# Designing a minibinder against TrmO

The target is TrmO, a tRNA (N6-threonylcarbamoyladenosine(37)-N6)-methyltransferase from Nitrososphaerota, or possibly one domain of it. Its site consists mostly of strands, bordered by loops and a helix.

Target sequence: MFVKIGEVIHGFSDDYVRENSGRIEGYVRVFDEYAEGLEGIEEYSHLFLLSFLDKISEDKRRILKIKPRRLLRLGYSEEQLPEVGVLSSDSPIRPNPIGLTLVKLINREKTLLHVYGLDLFNKTPIIDIKPFRETYTTSEFKVPNWVMEYDRKQNRL

Starting binder, 88 residues: GSLEDVKKYVSFFRKNMERYEGVSDEESEELKEKAEELMEELLEAGEDGDEELAEELLEELMEAVIKYANYKIELREKKAKENGDDDQ

Modelled complex:
């Protein structure tokens, strides 16, 4: 059983978040009972947020293959969409709808983390925070072409 | 949260808003005023010991500060494009 340790707060609508994914500034508010766990966090410029995507219905958690419909916004047609396993994508439709989001930590006061880079709806539950470290990087990696095309058009790292 | 905590949060939000000072228009001033009003209400709730109201105002204030910040970023980008330097 995971516990909710905080939540996303920015006040934008879900549609605004969909249109501005990865470019949203806001707060992560950690609950006071977990405040001691934030000691030292300001020494990191970037954090991973682990969230629970609580709007995913039980029926959708049984889906194991999807077509990444985000590619339609990049000009793909329905026929061009690859069918992939959900565990080979970052789709919120998955058996455990856990989101992984990289954010920049702008500043902090107590349990309020001012961040940039959110792709999460307002009030999305946060279940964990892990610092970004160089050990998560590599100079050589390979992804499917559709991932490479999507990431390049989004100006992602 | 104590009144001391509320004061620290209000100071924190003022610093956050200062990051976006510069180019302004009427809407940015209205958004700034809204956030400042919420800061005053939050301080009053803290002085009154009304923890439930303070909690609600804190959330409203977070949203107001972000709305202001987002608007100011867009305004800066708009003004930068209007004043953009093409070396043509």
């Amino acid at each position: 059983m995971f516990v909710k340790i905080g939540e996303v707060i920015h006040g934008f609508s879900d549609d605004y978040v969909r249109e501005n994914s990865g470019r949203i500034e806001g707060y992560v508010r950690v609950f006071d009972e977990y405040a001691e766990g934030l000691e030292g966090i300001e020494e990191y410029s970037h954090l991973f947020l682990l969230s629970f995507l609580d709007k995913i219905s039980e029926d959708k958690r049984r889906i194991l293959k999807i077509k990444p419909r985000r590619l339609l916004r990049l000009g793909y047609s329905e026929e061009q969409l690859p069918e992939v396993g959900v565990l080979s994508s970052d789709s919120p439709i998955r058996p455990n709808p856990i989101g992984l989001t990289l954010v920049k930590l702008i500043n902090r006061e107590k349990t309020l983390l001012h961040v940039y880079g959110l792709d999460l709806f307002n009030k999305t539950p946060i279940i964990d925070i892990k610092p970004f470290r160089e050990t998560y990087t590599t100079s050589e990696f390979k992804v499917p072409n559709w991932v490479m095309e999507y990431d390049r058009k989004q100006n992602r790292l | 949260g104590s009144l001391e905590d509320v004061k620290k949060y209000v100071s924190f939000f003022r610093k956050n808003m200062e990051r976006y000072e510069g180019v302004s228009d009427e809407e940015s001033e209205e958004l700034k005023e809204k956030a400042e009003e919420l800061m005053e209400e939050l301080l009053e709730a803290g002085e009154d010991g009304d923890e439930e109201l303070a909690e609600e105002l804190l959330e409203e204030l977070m949203e107001a500060v972000i709305k202001y910040a987002n608007y100011k970023i867009e305004l800066r980008e708009k003004k930068a494009k209007e004043n953009g330097d093409d070396d043509q």

Binder helix 1 lies along target residues I106 to H114, helix 3 runs past target I9 to F12, and both reach target Y27. Substitutions always refer to the binder. Every structure and binding effect here is computed, not measured.

## Round 1: E55D+M62I

How does E55D+M62I stack up against the starting design?

Prediction: Ahead of it.

In helix 3, the shorter D55 loses a salt bridge to target R29. I62 keeps target L112 but leaves I9 and Y27, while binder I66 picks up target I9. These contacts do not explain the gain. Both substitutions enter the running best.

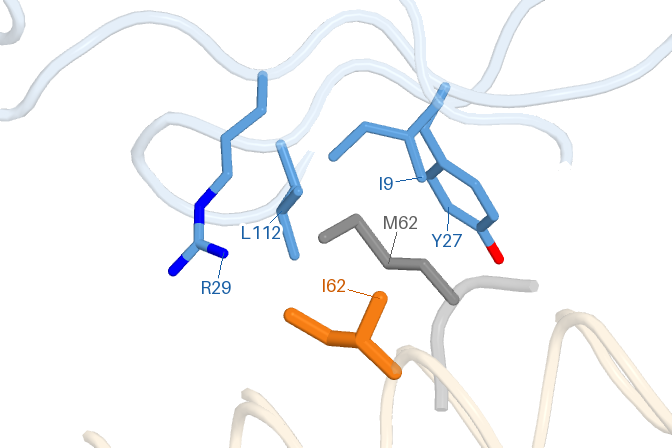
M62I near target I9, Y27 and L112, with the old side chain gray, the new one orange and target residues blue. Here and below, any dashes link polar atoms that lie close in one sampled model; some don't hold up in repeat predictions, and the text doesn't count them.

## Round 2: N16D+V65M

Does N16D+V65M help or hurt?

Prediction: It hurts badly.

Binder N16, in helix 1, hydrogen-bonds to target Y27, N107 and H114. Aspartate lacks the amide's donor group and loses N107, a plausible cost. In helix 3, M65 also gives up valine's faint contact with target Y27.

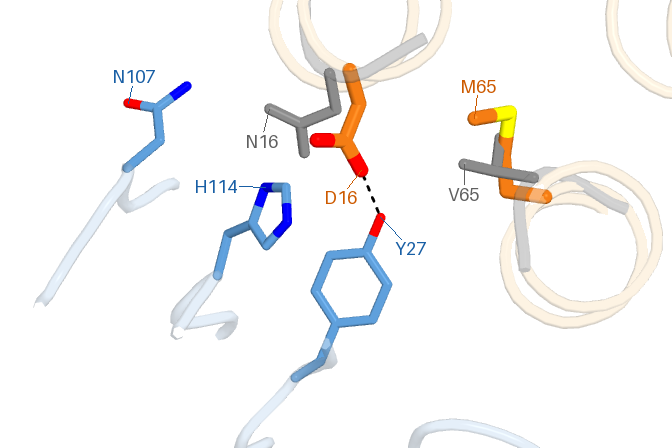
N16D+V65M with target Y27, N107 and H114.

## Round 3: K8W+Y9M

Would the binder bind better or worse after K8W+Y9M?

Prediction: Much worse.

These helix 1 positions originally rest against target E109, with the tyrosine also reaching K110. The variant has no reliable modelled placement, so its contacts cannot be read.

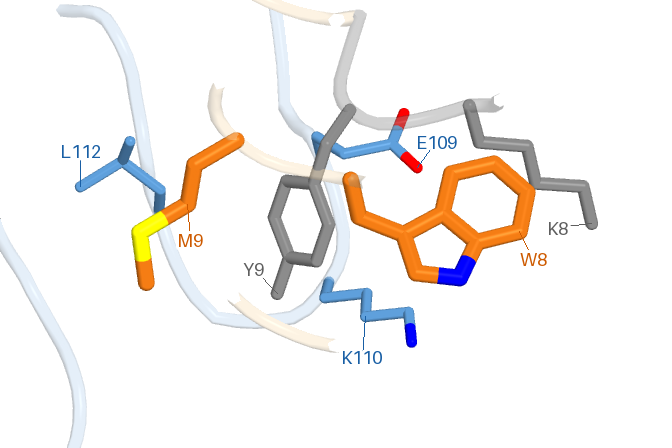
K8W+Y9M with target E109, K110 and L112.

## Round 4: K8L+N70W

Suppose we introduce K8L+N70W. What happens to binding?

Prediction: Binding drops sharply.

L8 still meets target E109. In helix 3, W70 exchanges a hydrogen bond to the target H10 backbone for one to Y16, and binder R19 loses target E25 and I106. The bulky ring may disturb the fit, though the leucine could contribute.

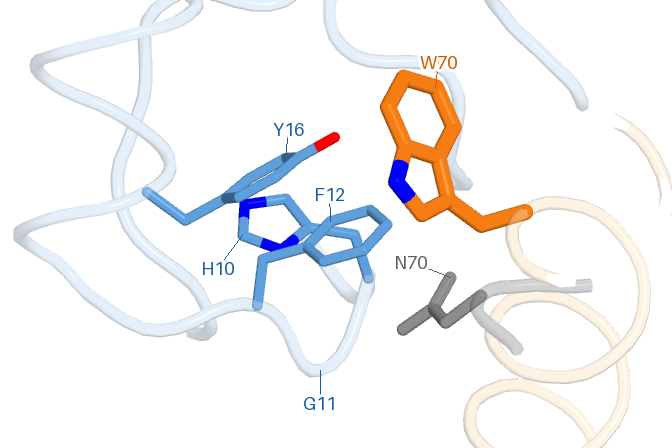
N70W with target H10, F12 and Y16.

## Round 5: I73R

Is the I73R variant a stronger binder than the running best?

Prediction: No, far weaker.

Binder I73, in helix 3, only grazes target F12 and Y16. Arginine forms a salt bridge with target E25 and lies against Y116. That looks attractive and leaves the loss unexplained.

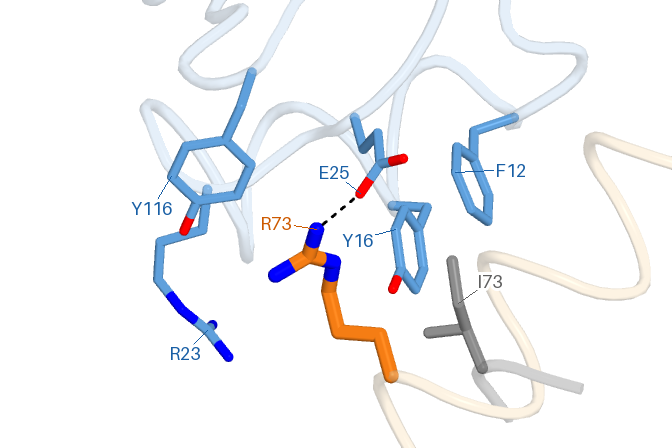
I73R with target F12, Y16, E25 and Y116.

## Round 6: Y9W+V65L

Does Y9W+V65L make the binder less effective?

Prediction: Yes, much less effective.

Both side chains grow, one facing target E109 and K110, the other near target Y27. Crowding is possible, but the variant's position on the target is too uncertain to tell.

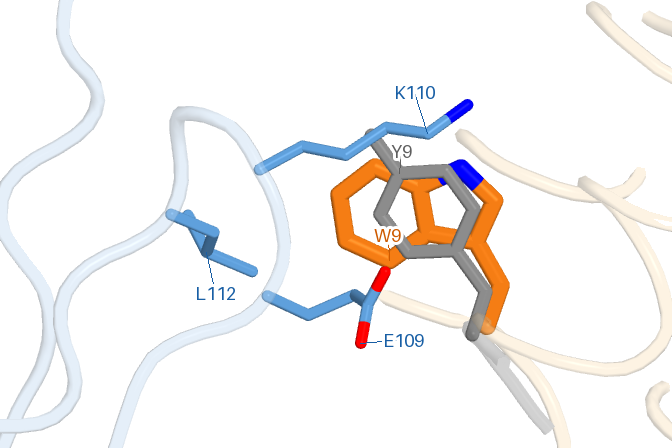
Y9W with target E109, K110 and L112.

## Round 7: K8H+N16S

How does K8H+N16S compare with the running best?

Prediction: Behind it.

H8 preserves the contact with target E109. S16 still hydrogen-bonds to target Y27 and H114, but no longer reaches N107 or packs against H114. Serine is probably too short, though its effect is not isolated.

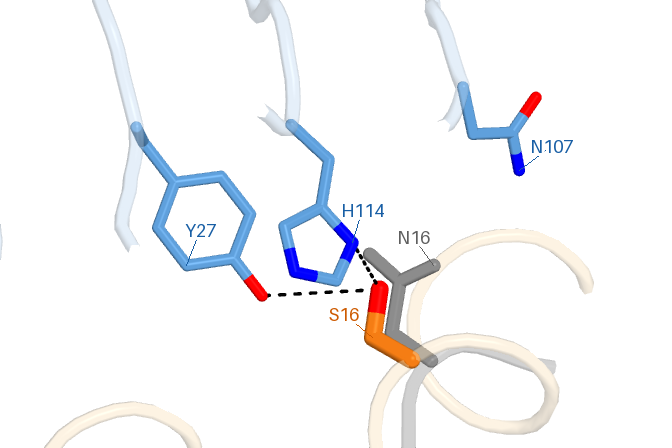
N16S with target Y27, N107 and H114.

## Round 8: I66A

Does I66A help or hurt?

Prediction: It helps.

The helix 3 isoleucine sits against target I9 and Y27, whereas alanine touches H10. The binder shifts, restoring the D55 salt bridge to target R29 while losing others. A smaller side chain may let the helix settle more comfortably. I66A joins the running best.

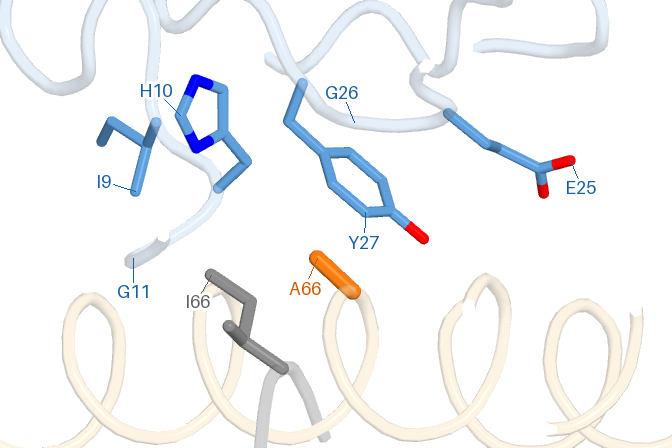
I66A with target I9, H10 and Y27.

## Round 9: D5W+N16V

Is binding better or worse with D5W+N16V?

Prediction: Far worse.

In helix 1, W5 cannot make aspartate's salt bridge to target K110. V16 still touches target H114, but its nonpolar side chain forfeits all of asparagine's hydrogen bonds. Either loss could matter.

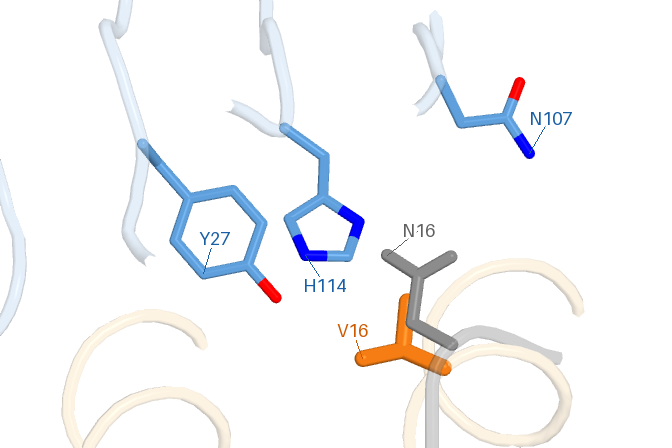
N16V with target Y27, N107 and H114.

## Round 10: E63L+E74D

What happens to binding if we introduce E63L+E74D?

Prediction: Binding decreases.

Both sit in helix 3. L63 keeps target H10 but loses G11, and D74 seems too short to maintain glutamate's hydrogen bond to target Y16. The salt bridge from binder D55 to target R29 also disappears.

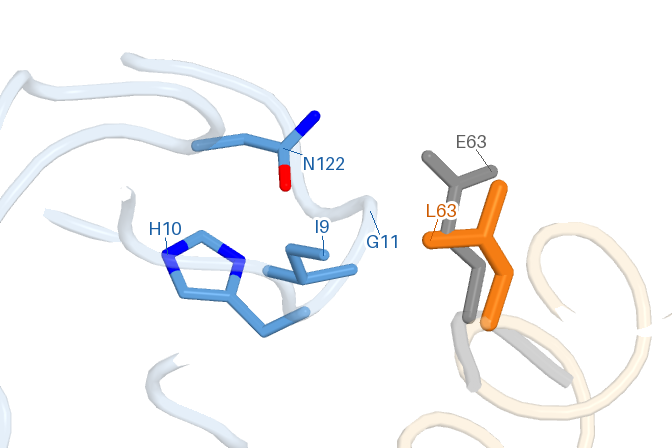
E63L with target H10 and G11.

## Round 11: K15H

Does K15H give a stronger binder than the running best?

Prediction: No, an equivalent one.

Lysine and histidine alike merely brush target N107, suggesting that this helix 1 position contributes little. The running best stays unchanged.

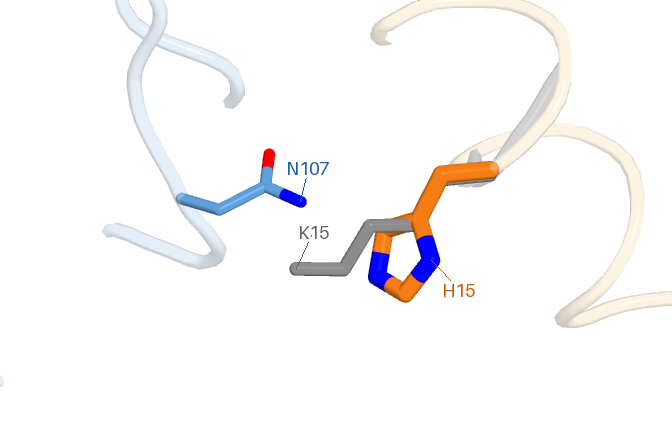
K15H beside target N107.

## Round 12: F13I+E63T

Does F13I+E63T render the binder less effective?

Prediction: No, about equally effective.

In helix 1, I13 retains target Y27 but loses L112. T63 only skims target H10 and G11, while binder K67 gains contact with G11, perhaps compensating. The pair is not kept.

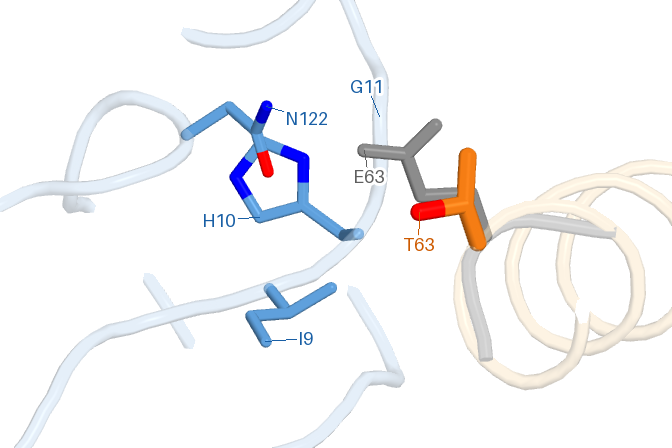
E63T with target I9, H10 and G11.

## Round 13: F12N

How does F12N stack up against the running best?

Prediction: Behind it.

Binder F12, in helix 1, spreads its ring across target Y27, N107, R108, E109 and L112. Asparagine touches only E109. As the sole substitution, it points to the value of a broad hydrophobic surface here.

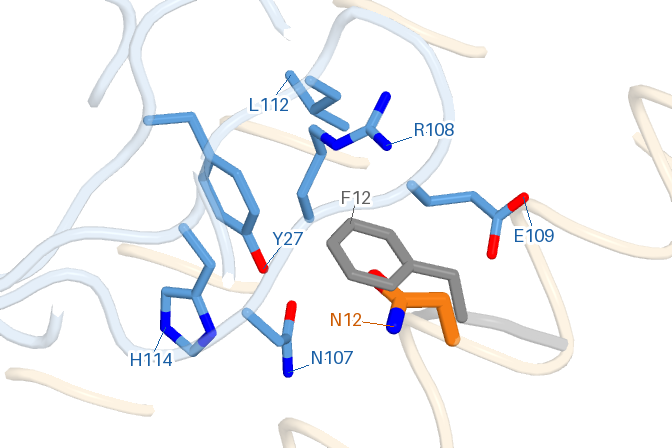
F12N with target Y27, N107, R108, E109 and L112.

## Round 14: Y9F+E74D

Does Y9F+E74D help or hurt?

Prediction: It hurts severely.

Without the hydroxyl, binder F9 leaves target E109 and K110 and lies against Y27 and L112. D74 again loses the hydrogen bond to target Y16. Tyrosine may suit the charged edge better, but the two effects cannot be separated.

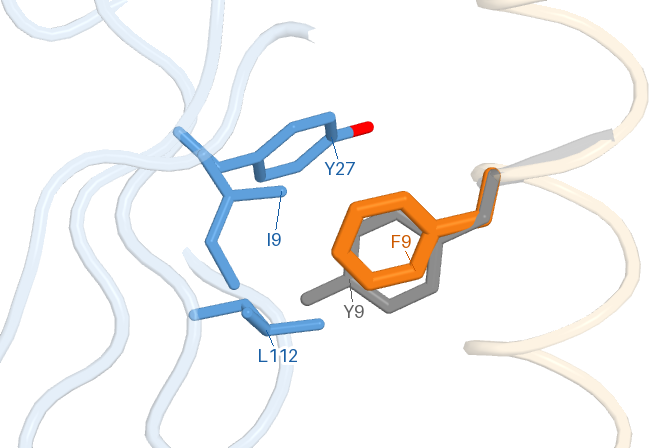
Y9F with target I9, Y27 and L112, the old binder laid onto the new pose.

## Round 15: Y9W+F12N

Would binding be better or worse after Y9W+F12N?

Prediction: Worse.

W9 loses target K110 but hydrogen-bonds to the E109 backbone, and N12 bonds to target N107. The result resembles F12N alone, so these bonds apparently do not replace the phenylalanine's packing.

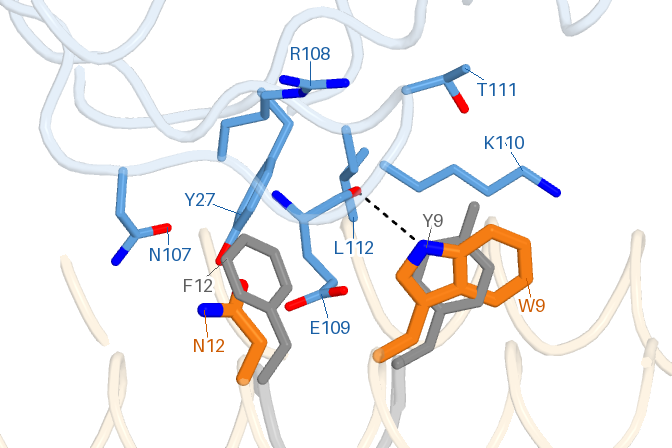
Y9W+F12N with target Y27, N107, E109, K110 and L112.

## Round 16: N70S

Suppose we make N70S. What happens to binding?

Prediction: Binding stays about the same.

Binder N70 currently hydrogen-bonds to the target E25 backbone. Serine bonds to the G11 backbone instead, and both touch target F12. Salt bridges rearrange, and the changes seem to balance. Asparagine stays.

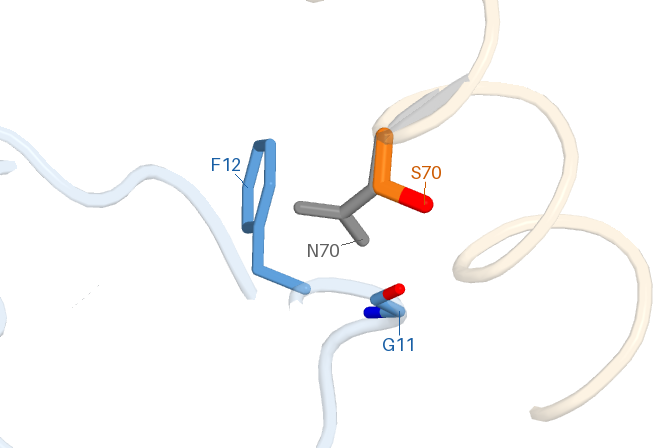
N70S with target G11 and F12, the old binder laid onto the new pose.

## Round 17: E63M+I73R

Is the E63M+I73R variant a stronger binder than the running best?

Prediction: Yes, stronger.

M63 covers target H10 and G11 as glutamate did, without the charge. R73 pairs with target E25 and rests on Y116, and binder A69 now meets E25. Arginine makes the same contacts in round 5 yet fares poorly there, so M63, the intervening I66A or both may make the difference. The pair enters the running best.

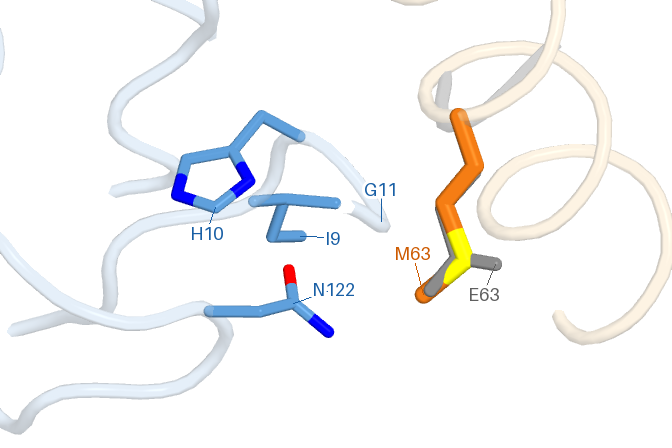
E63M with target H10 and G11.

## Round 18: F12V+E74Q

Does F12V+E74Q leave the binder less effective?

Prediction: Yes, less effective.

Q74 preserves the hydrogen bond to target Y16, but V12 retains only target E109 from the ring's broad footprint. Lost packing is the likelier cause, suggesting that position 12 needs size as well as hydrophobicity.

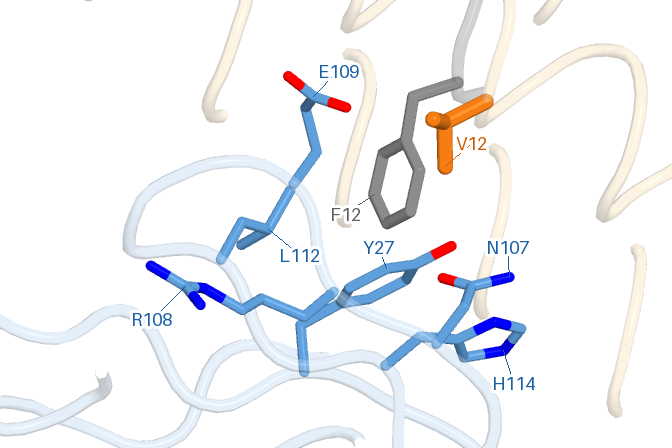
F12V with target Y27, N107, E109 and L112.

## The final design: E55D+M62I+E63M+I66A+I73R

The overall best comes from round 17. It is predicted to bind far better than the start, with a confidently modelled interface.

Final sequence: GSLEDVKKYVSFFRKNMERYEGVSDEESEELKEKAEELMEELLEAGEDGDEELADELLEELIMAVAKYANYKRELREKKAKENGDDDQ

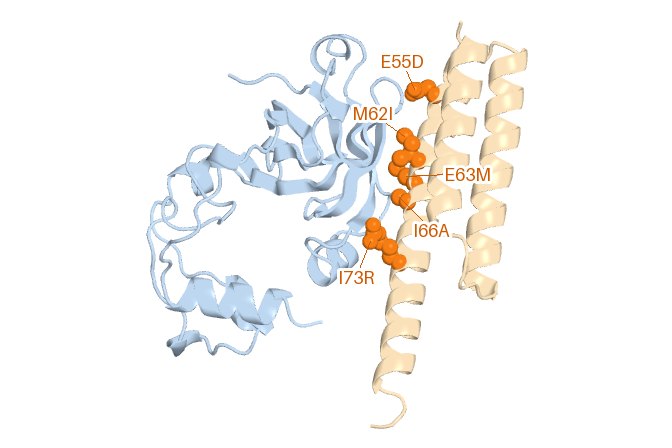
The final complex, with the target pale blue, the binder pale orange and side chains that differ from the start as orange spheres.

## What this target wants

On binder helix 1, the predictions favor a large aromatic at position 12, covering target Y27, L112 and their neighbors. They also favor N16, whose amide links target Y27, N107 and H114, along with Y9 against target E109 and K110, and D5 paired with K110. Evidence for these last three comes only from paired substitutions.

On binder helix 3, they favor a small residue at 66, beside target H10. D55 works in combination with I62, which packs against target I9, Y27 and L112. M63 over target H10 and G11 is favored together with R73 at target E25, in a design that already has A66. Position 70 accepts asparagine or serine for bonding to the target backbone, while glutamate at 74 reaches target Y16.

The predictions argue against shrinking binder F12 or replacing Y9 or N16, and less directly against tryptophan at 70 or aspartate at 74. They also warn against trusting a new salt bridge alone, since the same contact can accompany a loss in one design and a gain in another.